# Fitting a minibinder around a loop of a bacterial 8-oxo-dGTP diphosphatase

Let's begin with the surface our binder covers: two strands and the loop that joins them, bordered by a helix and by other loops rich in charged residues. It belongs to a bacterial 8-oxo-dGTP diphosphatase, an enzyme that clears away an oxidized DNA building block.

Here is the target: MICRRGQYLLCKRPDGKRHGGLWEFPGGKLETGEDHFAAAKRELLEELSLKVTVCGDSLHSVADPQSPFIVDFVLTKVEGTPKLHEHQALLWVNADELSSLALAPSDKKFVQERKEVLKEIAERNMESEINE

And here is our starting binder, 82 residues long: SEKVFELANELVEALSKKDREVYSAAAEEFAKKNDFDPDKDPMSNEEQIEFVDILLKYFKKNSPDDFPKLKKMLEKIKKELQ

The two are predicted to dock like this:
């Protein structure tokens, strides 16, 4: 997950793929033996041309009802401007607006269960950027 | 399947860090055995049942202390799929 100026980056899945046309937080699955920082660096560079500089711990883990893989949600700090390599669109979304997006099932469950944490993170992010 | 999704998330929430590694190993075996492409198609009910059986095998062998609890949760998921 990426938060800038109090907003989250959401990416729209390609129509030809599973959950096509639904919105998700960018990233990928944690592979066996890979830590969150390594996974985030690999995935965000490949998907969006973003350089990960900080990776937090898992905020939440959700079962993916369509695959055997667990989805982990982690906050990252990144450098660069997002470039779409795999997704068809992107949006910067306020925390209050996340639940109004047509989210993929795991992302929807995460937003529903962590709504207040997401609001707090966005508020702290906005304060940090203003004070810097 | 909403019930299955809820039960699956209860299982995930119950996993220790070590149990998460065991889960991931089972997921990799399932994906290789079935040539599973997470970007193409969802698991069928039969595939979900097969994955539950692989998880039962892996937790029994590799997480014996947690297996009684994890077994109960996995059997509840399997029953809901049938």
């Amino acid at each position: 997950m990426i938060c800038r100026r109090g907003q989250y980056l959401l990416c729209k899945r390609p129509d030809g793929k599973r959950h096509g046309g639904l919105w998700e937080f960018p990233g990928g699955k944690l592979e066996t033996g890979e830590d969150h920082f390594a996974a985030a660096k690999r995935e965000l560079l490949e998907e969006l041309s973003l350089k990960v500089t900080v990776c937090g711990d898992s905020l939440h883990s959700v079962a993916d009802p369509q695959s055997p893989f667990i989805v982990d949600f982690v906050l990252t700090k990144v450098e660069g401007t997002p470039k779409l390599h795999e997704h068809q669109a992107l949006l910067w979304v306020n925390a209050d607006e996340l639940s109004s997006l047509a989210l993929a099932p795991s992302d929807k469950k995460f937003v529903q269960e962590r709504k207040e944490v997401l609001k707090e993170i966005a508020e702290r992010n906005m304060e940090s950027e203003i004070n810097e | 399947s909403e019930k299955v999704f809820e039960l699956a998330n209860e299982l995930v929430e119950a996993l220790s860090k070590k149990d998460r590694e065991v889960y991931s190993a089972a997921a990799e075996e399932f994906a290789k055995k079935n040539d599973f492409d997470p970007d193409k198609d969802p698991m069928s009910n039969e595939e979900q049942i097969e994955f539950v059986d692989i998880l039962l095998k892996y937790f029994k062998k590799n997480s014996p202390d947690d297996f009684p609890k994890l077994k109960k949760m996995l059997e509840k998921i399997k029953k809901e799929l049938q």

The binder's first helix lies against the target's strands and helix, while its second helix and the loop after it meet the target loop from D64 to F69. Every structure and outcome here reflects how a predictive model sees the interface, and none comes from a laboratory. Each step mutates the best design so far, our template, and is judged against it.

## M43S

Our first mutation, M43S, is predicted to be damaging. In the binder's loop, methionine rests against target Q66, S67 and P68 and shares a backbone hydrogen bond with Q66. With serine, the binder cannot be placed reliably, perhaps because so short a side chain leaves the target loop uncovered.

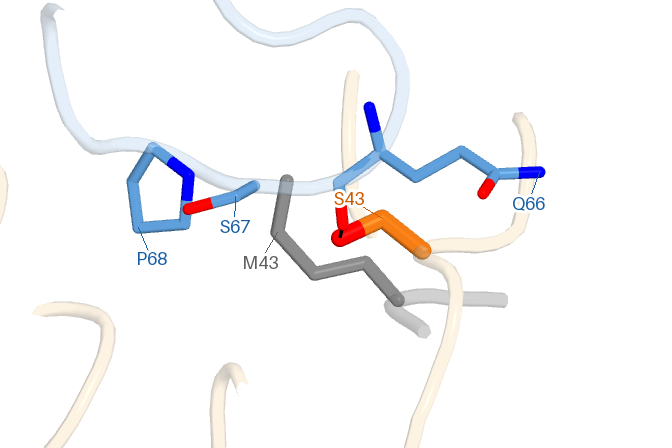
M43S beside target Q66, S67 and P68, with the old side chain gray, the new one orange and target residues blue. Dashes in these pictures mark polar contacts in a single prediction; the discussion ignores those that don't recur across predictions.

## Y23M and F51L

Together, Y23M and F51L come out as damaging in the prediction. Methionine in the second helix still meets target I70 but lacks tyrosine's hydrogen bond to the P68 backbone. Leucine in the third helix keeps contact with P68. Binder D39 also loses its salt bridge to target K17, and we cannot divide the blame.

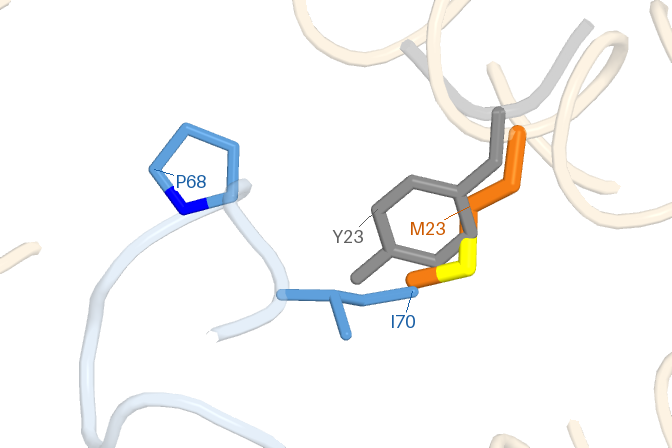
Y23M with target P68 and I70.

## F5M and R20Q

For F5M with R20Q, the predicted effect is damaging. In the first helix, methionine keeps target P65 but lets go of K109. In the second, glutamine gives up arginine's salt bridge to target D72, hydrogen bond to S61 and packing against I70. Either mutation could be responsible.

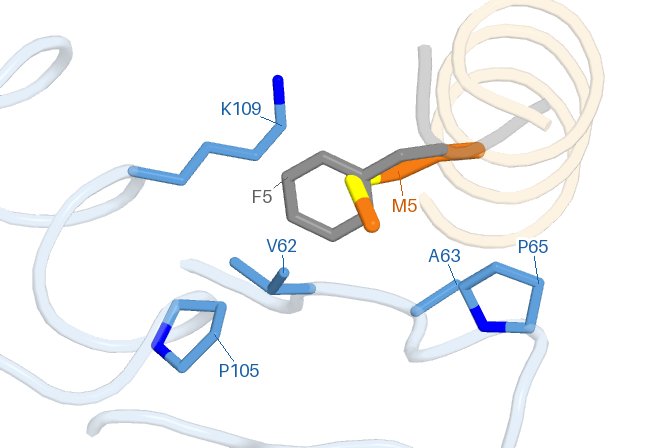
F5M among target A63, P65, P105 and K109.

## F30K and M43K

Pairing F30K with M43K is predicted to be severely damaging. Both original side chains cover target P68, and without them no dependable binding arrangement emerges. Charged lysines are probably poor partners for a nonpolar proline ring.

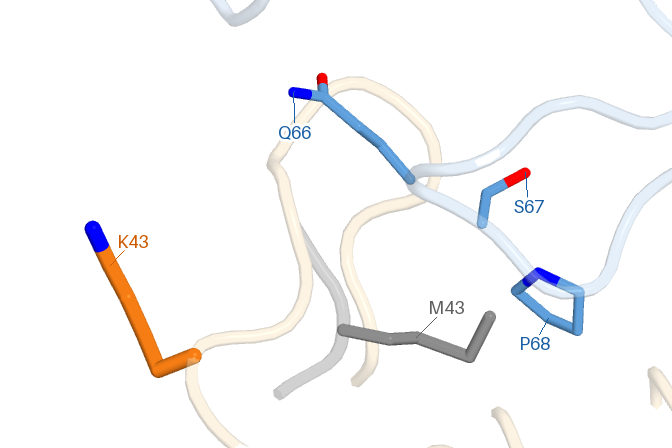
M43K, overlaid on the template's pose, near target Q66, S67 and P68.

## A8R

A8R, in the first helix, is predicted to be advantageous. Alanine only grazes target A63, whereas arginine lies against it and hydrogen bonds to the backbone of target D64 and S67. Its length plausibly brings hydrogen bond donors within reach of the loop's carbonyls. The template takes on A8R.

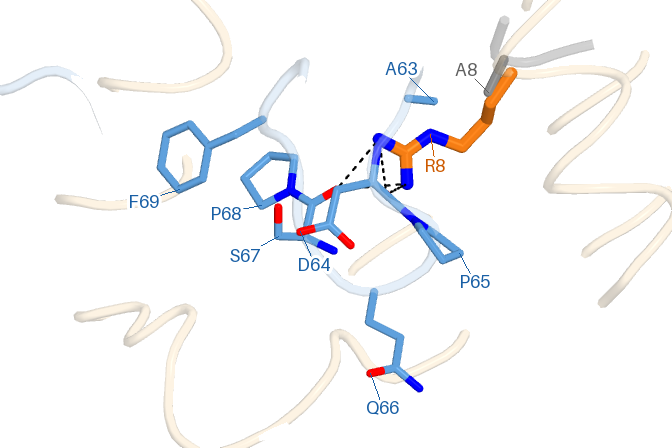
A8R alongside target residues A63 through F69.

## R8Y

At the same position, R8Y is predicted to be tolerated, leaving things about level. Tyrosine loses the backbone hydrogen bonds and scarcely reaches target A63, while binder P38 gains contact with target K29. Those bonds alone therefore may not explain arginine's benefit. We keep R8.

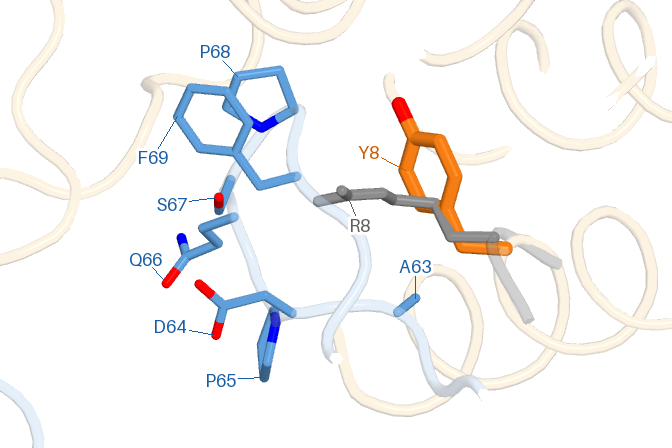
R8Y alongside target residues A63 through F69.

## F5W and D65K

The prediction treats F5W with D65K as neutral. Tryptophan covers much the same patch as phenylalanine, dropping target V62 and adding a hydrogen bond to the A63 backbone. Binder position 65, in a loop, has no lasting target contact either way. Neither mutation is kept.

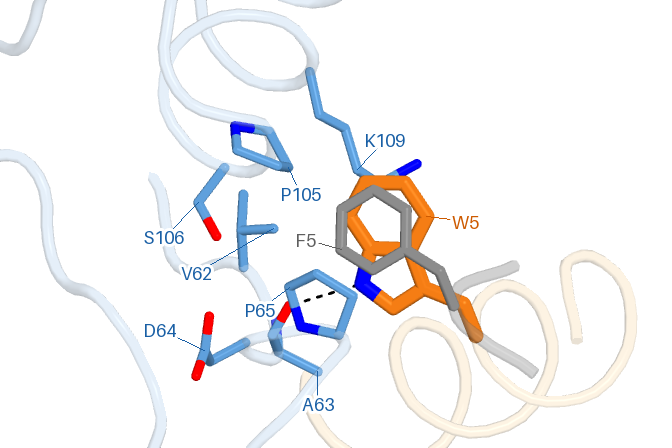
F5W among target V62, A63, P65, P105 and K109.

## Y23H and D41N

Next come Y23H and D41N, and their predicted effect is advantageous. Histidine stays against target I70 without tyrosine's bond to P68. Loop residue 41 remains marginal, just brushing target R18, and binder R8 loses its bond to target D64. These contacts don't explain the gain. Both mutations enter the template.

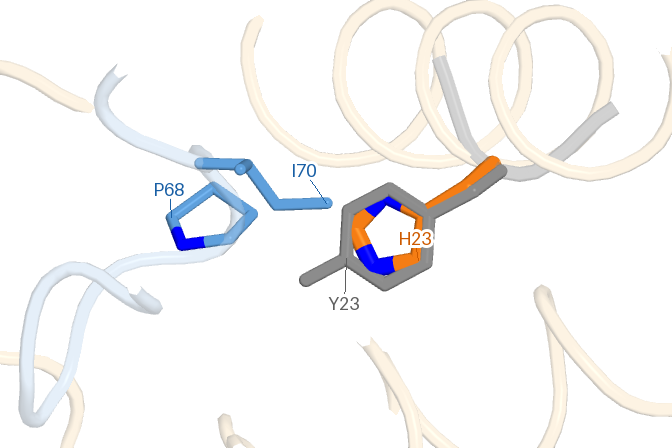
Y23H with target P68 and I70.

## L15V and N41H

L15V with N41H is predicted to be damaging. Valine loses leucine's faint contact with target I70, and histidine still only skims target R18. The cost may be indirect, since binder F36, D39 and P42 lose packing against target F69, K17 and R18, respectively.

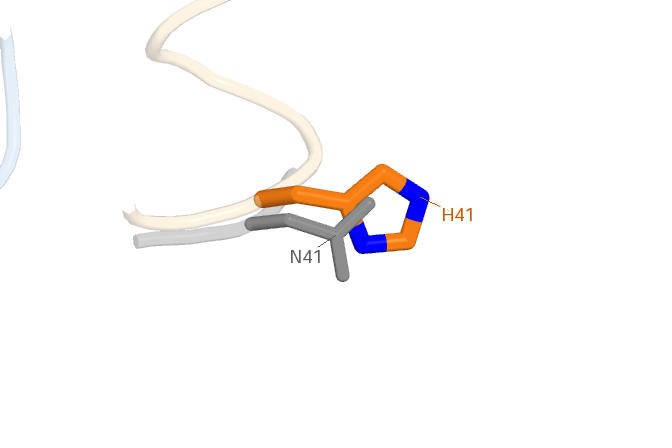
N41H, with no target residue near enough to draw.

## F30W and P42V

Combining F30W with P42V proves advantageous in the prediction. Tryptophan in the second helix still covers target P68, and valine in the loop still meets target R18 and Q66. Binder A31 gains target F69, while binder Q48 leaves Q66. A broader ring or a less constrained loop might help, but neither is tested alone. We carry both forward.

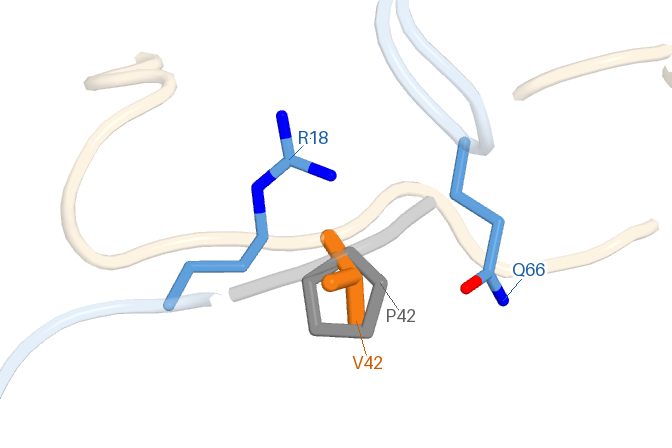
P42V with target R18 and Q66.

## R8Y and M43Y

With R8Y and M43Y, the predicted result is severely damaging. Position 8 loses its bonds to the backbone of target S67 and F69. Y43 still lies along the target loop, but its backbone bond to Q66 is gone. Because R8Y is tolerated in an earlier template, suspicion falls on M43Y or the combination.

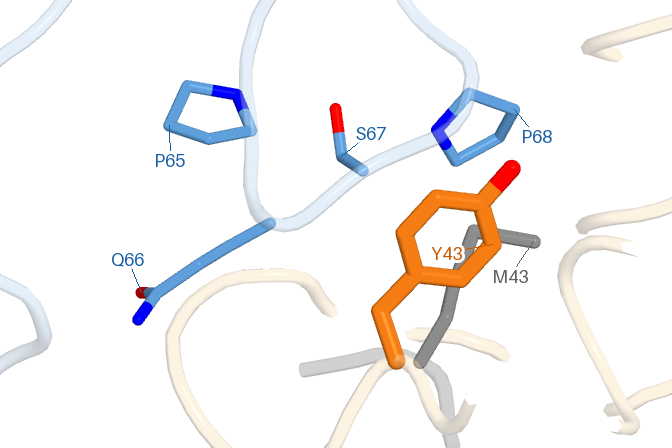
M43Y beside target residues P65 through P68.

## D39W

D39W, in the binder's loop, is predicted to be tolerated, with no clear gain. Salt bridges to target R13 and K17 give way to packing against R13, P14, K17 and H87, and the backbone bond to target R18 survives. Added surface seems to offset the lost charge pairing. D39 stays.

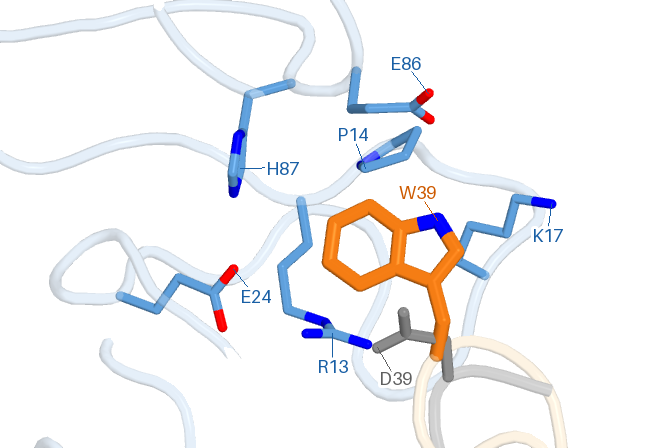
D39W among target R13, P14, K17 and H87.

## P38W

One residue away, P38W registers as damaging in the prediction. Tryptophan keeps target F69 and reaches R13 and D64, but loses target K29 and the backbone hydrogen bond to R18. Binder A31 also parts from F69. Proline's compact, rigid ring may hold the binder's loop in a useful shape.

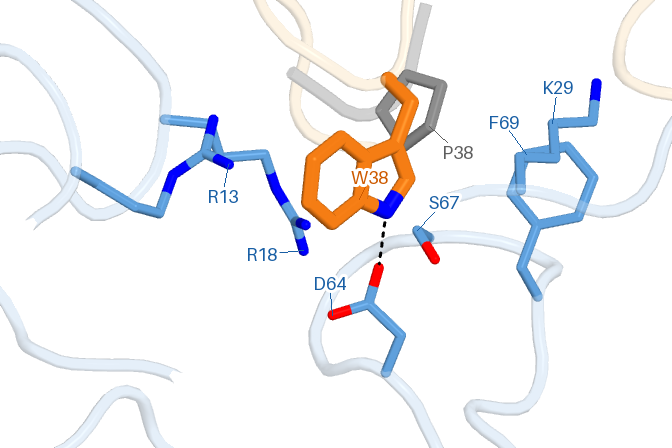
P38W among target R13, R18, K29, D64 and F69.

## L15Q and M43G

L15Q with M43G is predicted to be very damaging. The binder's placement becomes uncertain, so we have no new contacts to read. Leucine hardly reaches target I70, whereas methionine covers three target loop residues. That makes glycine the likelier culprit, though this step doesn't isolate it.

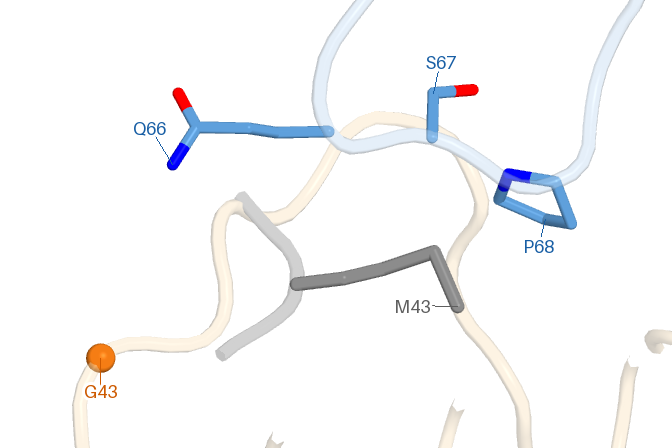
M43G, overlaid on the template's pose, near target Q66, S67 and P68.

## E13R

The charge reversal E13R, in the first helix, has a neutral predicted effect. Glutamate sits near the like charge of target E113. Arginine forms a salt bridge there but approaches positive target K109, so attraction and repulsion may cancel. The template keeps glutamate.

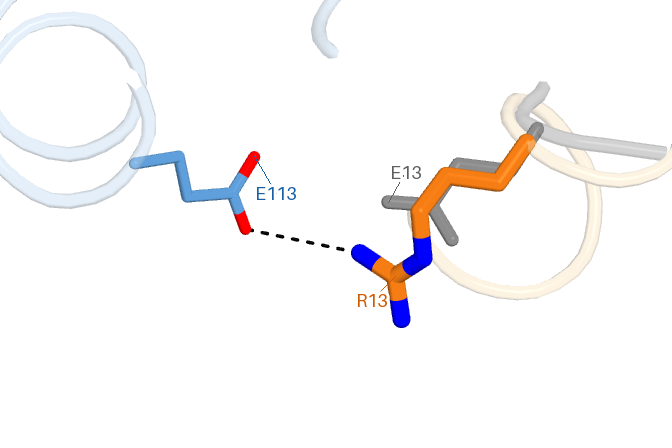
E13R with target E113.

## V12I and V42D

V12I and V42D together are predicted to be tolerated. Isoleucine in the first helix covers target S61, A63 and I70, just as valine does. Aspartate retains target R18 and Q66 and adds a salt bridge to R18, which may only repay the cost of shedding water. Neither is adopted.

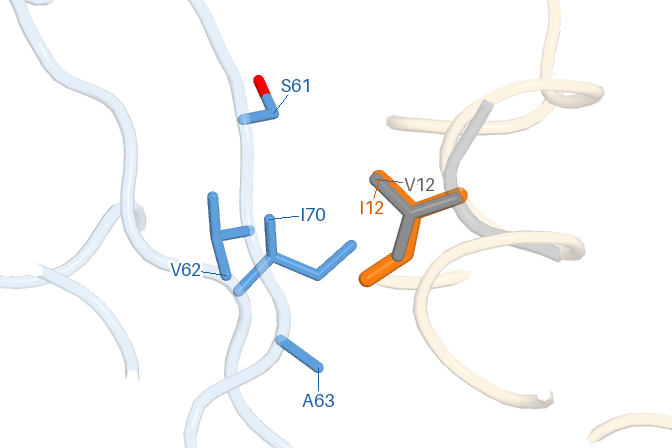
V12I with target S61, V62, A63 and I70.

## E28D and F36I

The prediction marks E28D with F36I as damaging. Position 28, in the second helix, makes only glancing contacts before and after. In the loop, however, isoleucine loses phenylalanine's hold on target S67, P68 and F69, which is the more plausible cause.

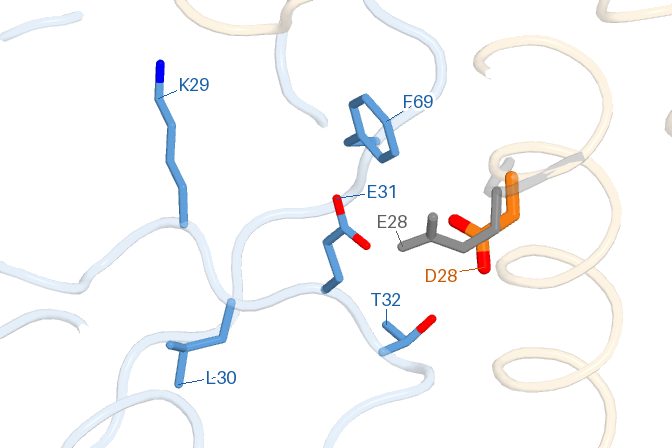
E28D near target K29, E31, T32 and F69.

## M43F

On its own, M43F is predicted to be damaging. Phenylalanine preserves methionine's contacts, including the backbone bond to target Q66. Yet binder R8 and F36 lose contacts with target F69, and binder D39 loses packing against target K17. The stiff ring may disturb a fit that flexible methionine allows.

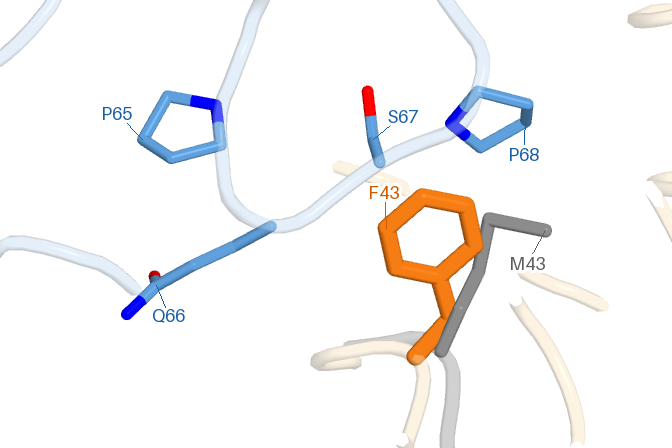
M43F beside target residues P65 through P68.

## What this target wants

The best design carries A8R, Y23H, F30W, D41N and P42V. It is predicted to be far better than the start, with a confidently modelled interface.

Here is its sequence: SEKVFELRNELVEALSKKDREVHSAAAEEWAKKNDFDPDKNVMSNEEQIEFVDILLKYFKKNSPDDFPKLKKMLEKIKKELQ

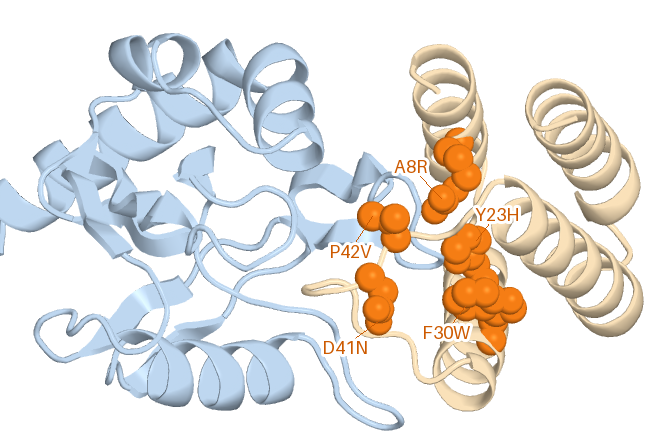
The whole final complex, with the target pale blue, the binder pale orange and side chains that differ from the start as orange spheres.

So, what do the predictions favor? Above all, they favor a largely nonpolar cradle around target Q66 through F69, built from binder A27, W30, A31, F36, P38, M43 and F51. Flexible methionine is preferred at 43 and compact proline at 38. Aromatic rings appear to suit 30, 36 and 51, although that evidence comes from paired mutations, as does the support for H23, N41 and V42.

Along the target's strands and helix, the favored binder has an aromatic residue at 5, arginine or tyrosine at 8, and a branched nonpolar residue at 12. It also keeps N9 bonded to the backbone of target A63, and R20 paired with target D72. Binder positions 13, 39 and 42 accept quite different chemistry, and an extra salt bridge need not bring a predicted gain.

The predictions argue against tiny or aromatic side chains at binder position 43, tryptophan at 38, and a pair of lysines over target P68. They favor keeping the whole cradle intact, since a mutation can preserve its own contacts while other binder residues lose theirs.